# Changes to a nanobody against arsenate reductase

The target is arsenate reductase from an unclassified Psychromonas: MSRSSSLNVLFLCTGNSCRSQMAEGFANELKIPNVNFFSAGTEPQELNEIAVSVMQEVEIDISKHRSKTPLELGDIKFDFVFTVCDSANKACPAYFNDSTVICHLFDDPPFMAKGLNDTQDIMNCYRYVRDEIGVWIVALSNSILSENQRVLSQS

The starting binder is a nanobody, numbered sequentially along its chain: QVQLQESGGGLVQAGDSLRLSCAASGRTDGIDVMGWFRQAPGKEREFVAASVLVAYYADSVKGRFTISRNNAKNTVYLQMNSLKPEDTAVYYCVADAPSESFSLYRPEDYAYWGQGTQVTVSS

Predicted starting complex, target first:
Amino acid sequence: MSRSSSLNVLFLCTGNSCRSQMAEGFANELKIPNVNFFSAGTEPQELNEIAVSVMQEVEIDISKHRSKTPLELGDIKFDFVFTVCDSANKACPAYFNDSTVICHLFDDPPFMAKGLNDTQDIMNCYRYVRDEIGVWIVALSNSILSENQRVLSQS
Amino acid sequence: QVQLQESGGGLVQAGDSLRLSCAASGRTDGIDVMGWFRQAPGKEREFVAASVLVAYYADSVKGRFTISRNNAKNTVYLQMNSLKPEDTAVYYCVADAPSESFSLYRPEDYAYWGQGTQVTVSS
């Protein structure tokens, strides 16, 4: 009797408006079978329109994404949780105790853009972080693929 | 263990187009980044473009250069339109199986380099 096994991966930050949404967007484009990607925030904020715009520049549409808490995702057991914002001073919520939690921080585009008035300078703050996340997701996919193969072979 | 073979360089006039090709051979499993750096006389190597999950470009070439990839042939292409004299450089094909700390923009992060092909744009 075969049982489908899926890896569930969460990208977690505070607002779930920018960095974790970009990460989810890139990760979904990997199209890895039997791996599901999610994002959430501990204090959700509205989806950032500049983040949507810079992701569209690389032909990834996150405009229909919604910011939400981990609880709003329902009863999902996460195998990996990646904290992608500066949450090193905040404990991961207790309900991730059974997950592998890995910290990989990115700069905060709204904070980087603080005090800038020129549209292109503001956009470039988001593009910089977008590009770092995009390459990170590809590098991460190799680790996820290796773990997925190891789990399946050990059945 | 990966070999990169470039082609397509040459001498052209400003405003012309060129297409560079780079074929990867050998142990190409896990080569997720392929791209291009260039080095003009007296300057450091600089990032031009990379094909990863999506395409990335240096600001100086956005809108003029297009990178594309044929995964079946393990080949990356650089279509260079509206060439300028400042595009004159040796163009190097690069490739890597990136780690999680990999940076597109640092030459030191790329394990594999072609021998380079000269592009010269006269005014």
């Amino acid at each position: 009797m075969s049982r489908s096994s899926s890896l569930n991966v969460l990208f977690l930050c505070t607002g779930n408006s920018c960095r974790s949404q970009m990460a989810e967007g890139f990760a979904n484009e990997l199209k890895i079978p039997n791996v599901n990607f999610f994002s959430a925030g501990t204090e959700p904020q509205e989806l950032n329109e500049i983040a949507v715009s810079v992701m569209q520049e690389v032909e990834i549409d996150i405009s229909k994404h919604r910011s939400k808490t981990p609880l709003e995702l329902g009863d999902i057991k996460f195998d990996f949780v990646f904290t992608v914002c500066d949450s090193a001073n905040k404990a991961c919520p207790a309900y991730f105790n059974d997950s592998t939690v890995i910290c990989h921080l990115f700069d905060d585009p709204p904070f980087m853009a603080k005090g800038l008035n020129d549209t292109q300078d503001i956009m470039n703050c988001y593009r910089y972080v977008r590009d770092e996340i995009g390459v990170w997701i590809v590098a991460l996919s190799n680790s996820i693929l290796s773990e997925n193969q190891r789990v399946l072979s050990q059945s | 263990q990966v070999q990169l073979q470039e082609s397509g360089g040459g001498l052209v006039q400003a405003g012309d187009s060129l297409r560079l090709s780079c074929a990867a051979s050998g142990r190409t499993d896990g080569i997720d980044v392929m791209g291009w750096f260039r080095q003009a006389p007296g300057k450091e190597r600089e990032f031009v473009a990379a094909s990863v999950l999506v395409a990335y470009y240096a600001d100086s070439v956005k809108g003029r250069f297009t990178i594309s990839r044929n995964n079946a042939k393990n080949t990356v292409y650089l279509q260079m339109n509206s060439l300028k004299p400042e595009d004159t450089a040796v163009y190097y094909c690069v490739a890597d199986a990136p780690s999680e700390s990999f940076s597109l923009y640092r030459p030191e992060d790329y394990a594999y380099w072609g021998q380079g092909t000269q592009v010269t744009v006269s005014s």

Nothing here has been measured: every structure and every effect on binding comes from computational prediction.

## Candidate 1: L104P

Leu104, in the binder's CDR3 loop, rests against target Val135. Under L104P, predicted affinity falls sharply, and the starting design remains the incumbent. The variant cannot be placed reliably on the target. Proline offers less reach than leucine and restricts the backbone, either of which could unsettle the loop.

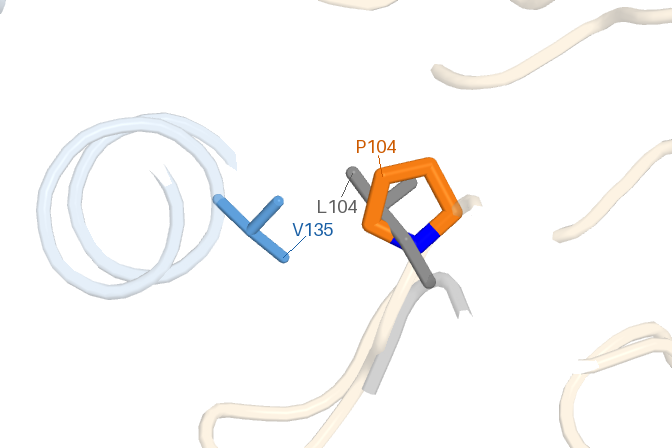
L104P beside target Val135, with the old side chain in gray, the new one in orange and the target in blue. These views use one predicted model apiece and draw its polar contacts as dashes; the description keeps to bonds found in a majority of the models.

## Candidate 2: V52M

Binder Val52, in CDR2, touches target Val138. The V52M variant has higher predicted affinity and becomes the incumbent. Met52 keeps Val138 and extends to target Val135, while binder Leu53 also gains contact with Val138. The longer, flexible side chain probably covers more of this nonpolar helix face.

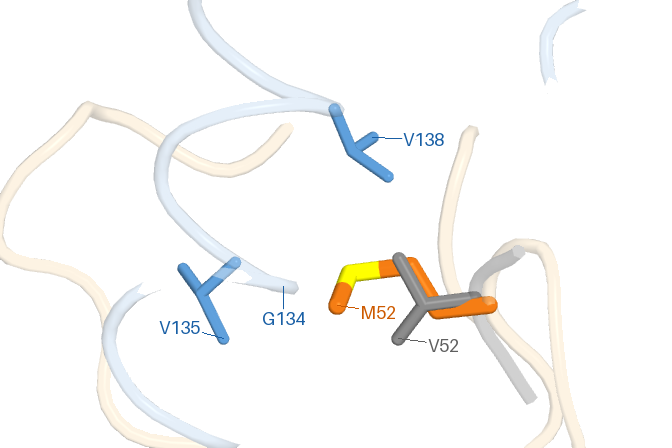
V52M with target Gly134, Val135 and Val138.

## Candidate 3: P98N

Binder Pro98, in CDR3, only grazes target Val138 and Ala139. The thing to know about P98N is that it greatly weakens the predicted interaction, so it is set aside. No dependable binding geometry emerges. Asparagine's amide needs hydrogen-bond partners, which these nonpolar side chains cannot supply, and that mismatch is a plausible cause.

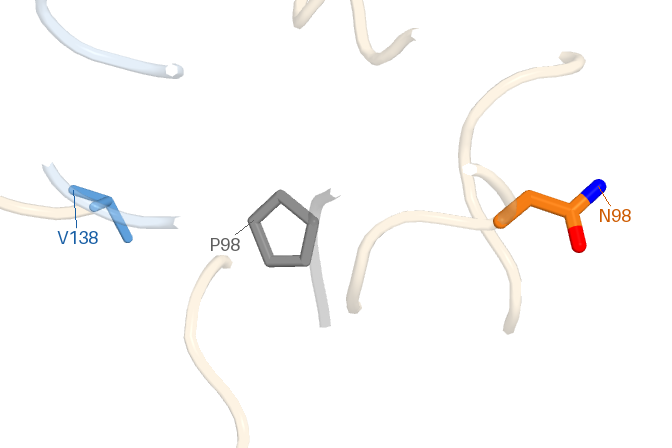
P98N overlaid on the earlier design's pose, with target Val138.

## Candidate 4: D32E

Binder Asp32, in CDR1, lies against target Val138 and hydrogen-bonds to target Asn142. Once D32E is made, the modelled interaction is about as strong as before, and the incumbent stays. Glu32, with the same charge and a slightly longer chain, keeps Val138 but loses the hydrogen bond. That bond apparently contributes little.

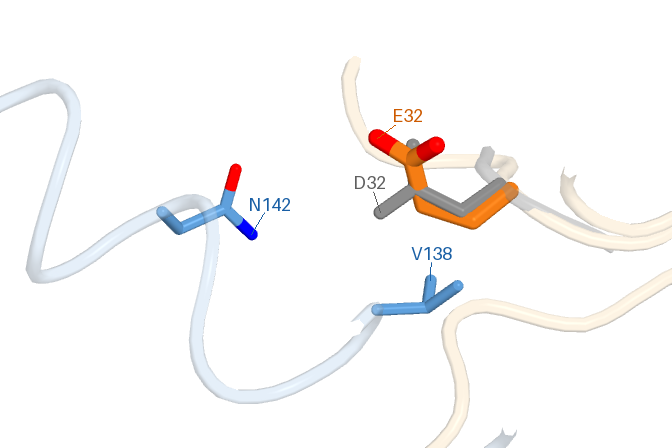
D32E with target Val138 and Asn142.

## Candidate 5: Y56F

Binder Tyr56, in CDR2, sits against target Asp131. The Y56F variant is predicted to bind worse and is dropped. Phe56 makes only glancing contact with target Phe26 and Asp131. The change removes just a hydroxyl, which suggests that a polar tip helps seat the ring beside the charged aspartate.

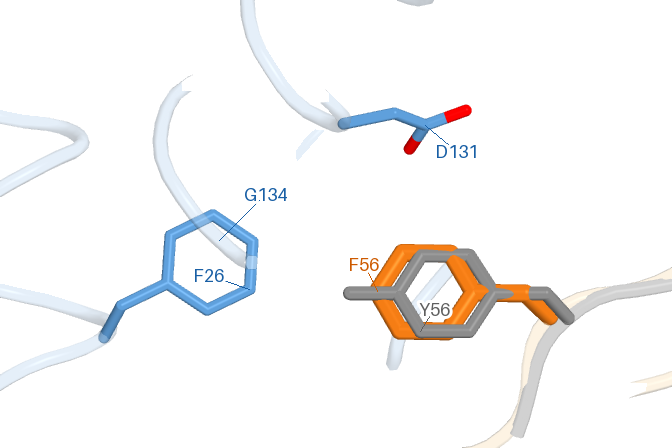
Y56F with target Phe26, Asp131 and Gly134.

## Candidate 6: D32N, V54P and Y56F

In the incumbent, Asp32 meets target Val138 and Asn142, Val54 in CDR2 contacts target Val58 and Ile60, and Tyr56 meets target Asp131. Under these combined changes, computed affinity drops steeply, and none is kept. The binder's position on the target becomes uncertain. Y56F is already unfavorable alone, and proline could distort CDR2, but the larger loss cannot be assigned to any one change.

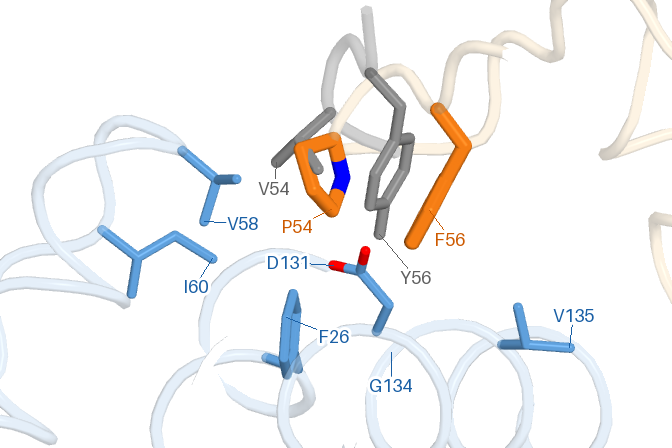
V54P and Y56F with target Phe26, Val58, Ile60, Asp131, Gly134 and Val135.

## Candidate 7: L53R

Binder Leu53, in CDR2, nestles among target Phe26, Glu29, Leu30 and Val138. Compared with the incumbent, L53R has far lower predicted affinity and is discarded. The prediction settles on no trustworthy complex. Although Glu29 could in principle pair with arginine, the other neighbors are hydrophobic and probably accommodate a long, charged side chain poorly.

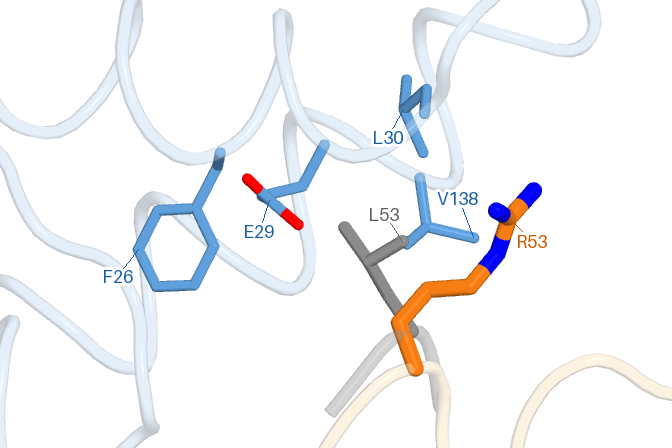
L53R with target Phe26, Glu29, Leu30 and Val138.

## Candidate 8: F102Y

Binder Phe102, in CDR3, leans on target Val135. What matters about F102Y is that it severely weakens predicted binding, leaving the incumbent in place. Tyr102 still touches Val135, so the contacts do not explain the loss. The added hydroxyl may be crowded or lack a partner, but that is conjecture.

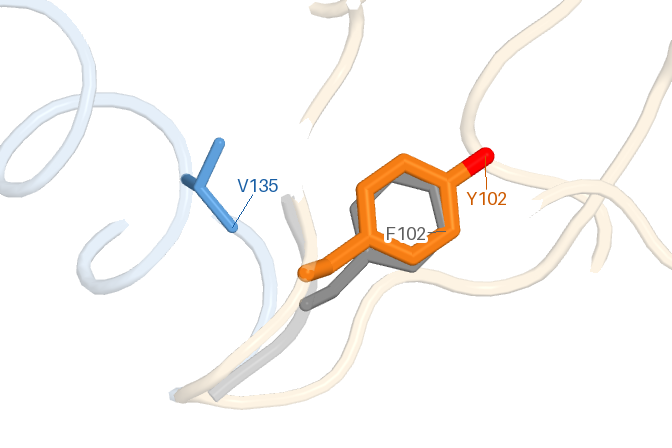
F102Y with target Val135.

## Candidate 9: D59Q

Binder Asp59, in CDR2, has no consistent contact with the target. Once D59Q is made, the predicted interaction is strengthened, and this candidate takes over as incumbent. Gln59 brushes target Gln120 and Arg127, and the binder's framework residue Lys62 gains a salt bridge to target Glu57. Glutamine's own contacts are light, so the benefit may be indirect: removing a negative charge could free Lys62 or ease the approach to Glu57.

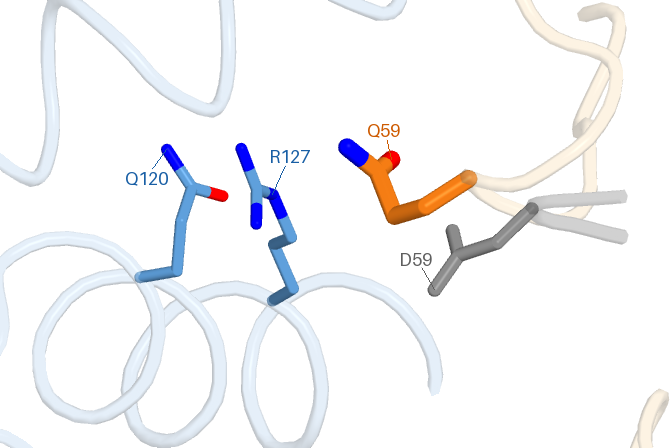
D59Q with target Gln120 and Arg127.

## Candidate 10: P98V

Binder Pro98 now just skims target Val135 and Ala139. The P98V variant is a keeper, predicted to bind better, and is the new incumbent. Val98 fits against target Val135 and Val138, although binder Lys62 loses its salt bridge and binder Glu100 loses contact with Ala139. Firmer hydrophobic packing seems to outweigh those losses, consistent with the poor showing of polar asparagine here.

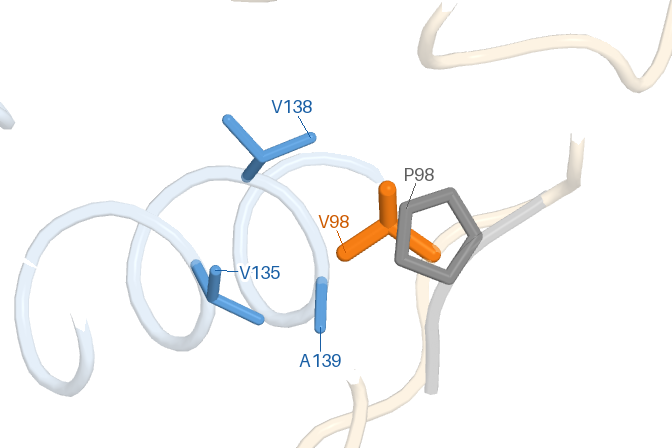
P98V with target Val135, Val138 and Ala139.

## Candidate 11: D32E

This change returns in the updated incumbent, where Asp32 touches target Val138 without the Asn142 hydrogen bond. Under D32E, predicted affinity hardly moves, so aspartate stays. Glu32 also touches Val138. Elsewhere, binder Glu100 trades target His104 for Ala139, and binder Val98 loses target Val135. The position appears to accept either acidic side chain.

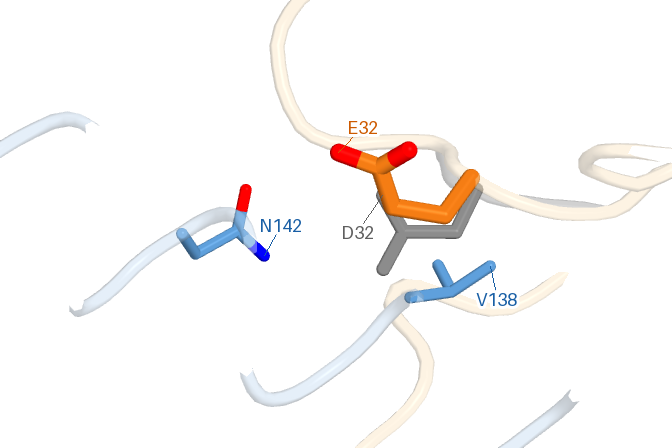
D32E with target Val138 and Asn142.

## Candidate 12: M52V, V98L and E100L

Binder Met52 and Val98 both contact target Val135 and Val138, while Glu100, in CDR3, lies against target His104 and Trp136. The variant combining these changes has higher predicted affinity than the incumbent and replaces it.

Val52 and Leu98 each retain Val138 but give up Val135. Leu100 spreads across target Trp136, Ala139 and Leu140. Binder Gln59 settles against target Arg127, while binder Asp32 and Tyr56 lose target Val138 and Val58, respectively. Replacing a charge with leucine on a hydrophobic patch is an attractive explanation, but the changes arrive together, so none can claim the gain.

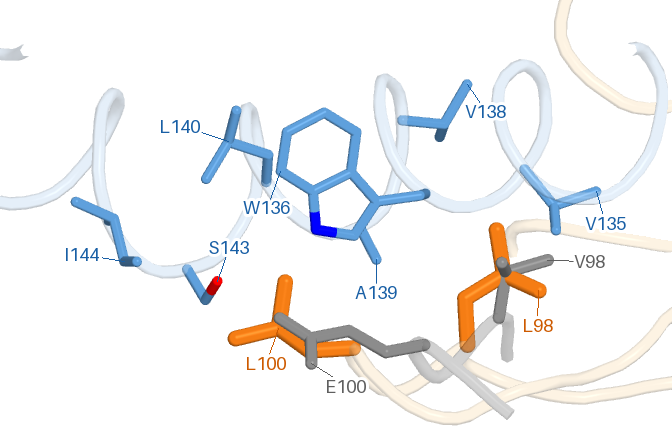
E100L and V98L with target Val135, Trp136, Val138, Ala139, Leu140, Ser143 and Ile144.

## Candidate 13: V54T

Binder Val54 sits against target Val58 and Ile60. The thing to know about V54T is that it weakens the modelled interaction greatly, so valine stays. Thr54 makes no lasting target contact, and binder Lys62 loses a hydrogen bond that the incumbent makes to the backbone of target Glu57. Binder Ser103 and the Leu104 backbone gain hydrogen bonds to target Glu132, evidently without compensating. Threonine resembles valine in shape but swaps a methyl for a hydroxyl, so polarity is the likely problem.

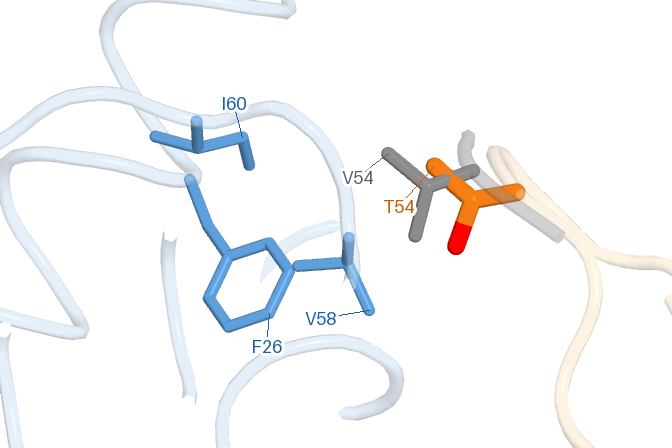
V54T with target Phe26, Val58 and Ile60.

## Candidate 14: L100D

Binder Leu100 covers target Trp136, Ala139 and Leu140. Once L100D is made, the predicted interaction is badly undermined, and the change is rejected. Asp100 leaves that patch and touches target His104 instead, while binder Leu98 picks up target Val135. Earlier incumbents carry glutamate here, so charge may not be the whole story. Aspartate probably also has too little nonpolar length to lie along Trp136.

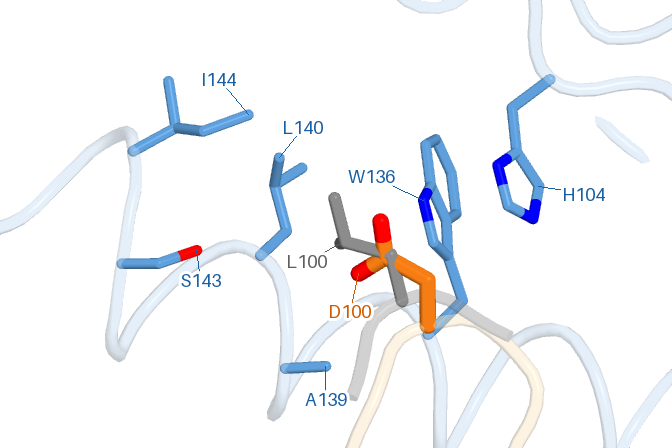
L100D with target His104, Trp136, Ala139, Leu140, Ser143 and Ile144.

## Candidate 15: V54L, L98Y and L100T

Binder Val54 contacts target Val58 and Ile60, Leu98 contacts target Val138, and Leu100 contacts target Trp136, Ala139 and Leu140. This variant is dropped, as it is expected to bind far worse. It yields no reliable arrangement of the complex. Extra bulk at 54 and 98 could cause crowding, and a small polar residue at 100 could leave the patch uncovered, but these effects cannot be separated.

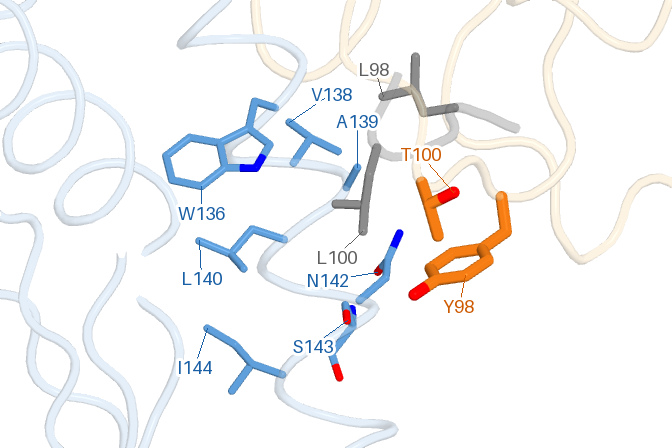
L100T and L98Y with target Trp136, Val138, Ala139, Leu140, Asn142, Ser143 and Ile144.

## Candidate 16: V54M

The starting point is again binder Val54, against target Val58 and Ile60. Under V54M, predicted affinity declines, though less than with threonine, and the incumbent holds. Met54 keeps Ile60 but exchanges Val58 for target Phe26, while binder Leu53 loses Phe26, Glu29 and Leu30. Binder Tyr56 gains target Val135, and the hydrogen bonds from Ser103 and the Leu104 backbone to target Glu132 reappear. Methionine seems to displace its neighbor, suggesting that this site needs compactness as well as hydrophobicity.

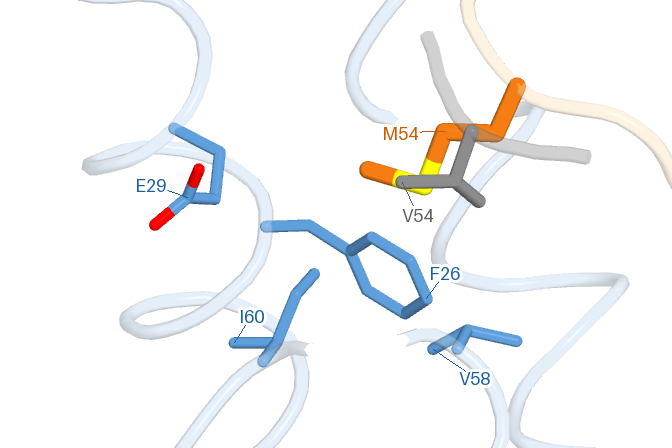
V54M with target Phe26, Glu29, Val58 and Ile60.

## Candidate 17: Q59D, L98P and L104I

Binder Gln59 touches target Arg127, Leu98 touches target Val138, and Leu104 spans target Asp131 and Val135. Against the incumbent, this variant has much lower computed affinity and is not carried forward.

Asp59 has no stable target partner, Pro98 only skims Val135 and Ala139, and Ile104 keeps just Val135. Binder Lys62 loses its hydrogen bond to the target Glu57 backbone, while binder Asp32 regains Val138. Positions 59 and 98 revert to residues whose replacement helped earlier, which plausibly contributes, but the effect of L104I alone is unknown.

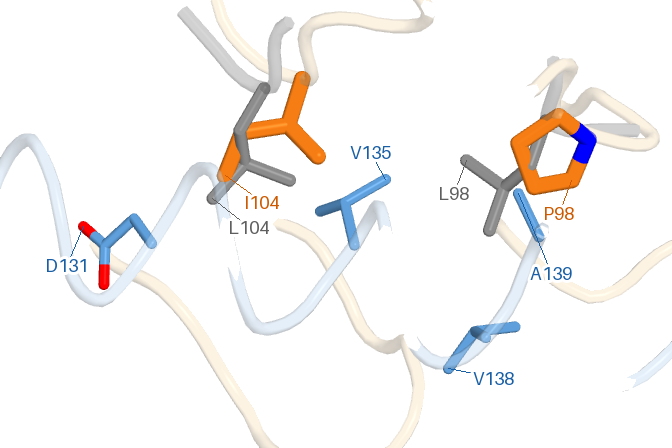
L98P and L104I with target Asp131, Val135, Val138 and Ala139.

## Candidate 18: Y105K

Binder Tyr105, in CDR3, lies against target Tyr128 and Asp131 and hydrogen-bonds to the latter. The point about Y105K is that it weakens predicted binding drastically, so tyrosine stays. Lys105 makes only faint contact with Asp131, and no salt bridge appears despite the opposite charges. A flexible chain probably cannot replace a ring that supplies both a packing surface and a well-placed hydroxyl.

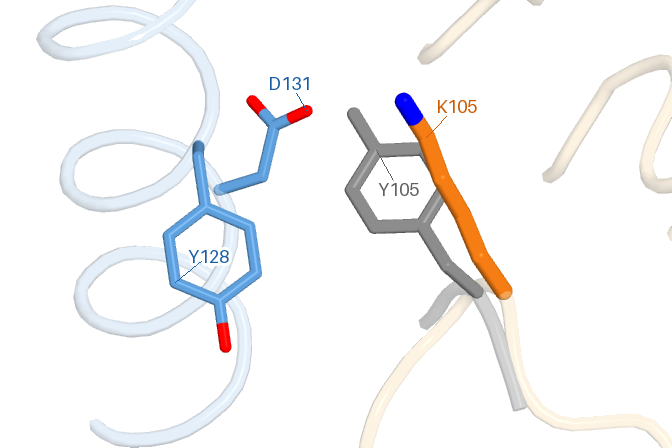
Y105K with target Tyr128 and Asp131.

## The final design

The best design overall is candidate 12: QVQLQESGGGLVQAGDSLRLSCAASGRTDGIDVMGWFRQAPGKEREFVAASVLVAYYAQSVKGRFTISRNNAKNTVYLQMNSLKPEDTAVYYCVADALSLSFSLYRPEDYAYWGQGTQVTVSS

It differs from the start by D59Q, P98L and E100L, with position 52 back at valine. It is predicted to bind far better than the starting design, and its interface is modelled with confidence.

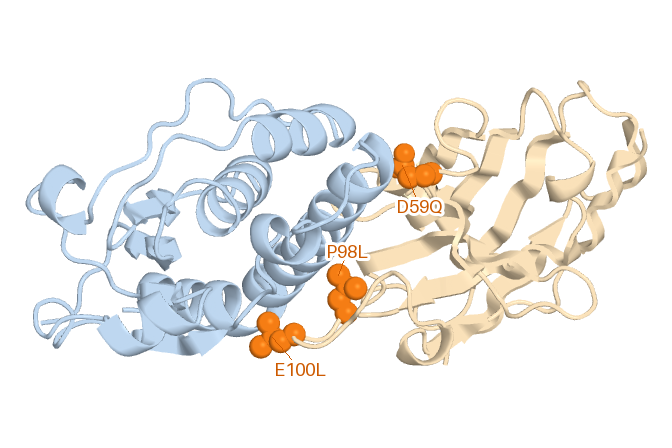
The whole final complex, with the target in pale blue, the binder in pale orange and side chains that differ from the start as orange spheres.

## What this target wants from a binder

The predictions favor hydrophobic coverage of the target helix bearing Val135, Trp136, Val138, Ala139 and Leu140. Binder CDR3 supplies much of it through Leu98, Leu100, Phe102 and Leu104. Valine also serves well at 98, and both valine and methionine appear in improved designs at CDR2 position 52.

On the neighboring surface, they favor Leu53 against target Phe26, Glu29, Leu30 and Val138, and compact, nonpolar Val54 against target Val58 and Ile60. Around target Asp131, they prefer tyrosine at binder positions 56 and 105. Neutral glutamine is preferred to aspartate at 59, near target Arg127, while position 32 accepts either aspartate or glutamate.

The predictions disfavor added polarity or charge at the hydrophobic contacts, as with Arg53, Thr54, Asn98, Asp100 and Tyr102 in the binder. They also argue against proline at 104, the extra length of methionine at 54, removing the hydroxyl at 56, and trading the ring at 105 for lysine.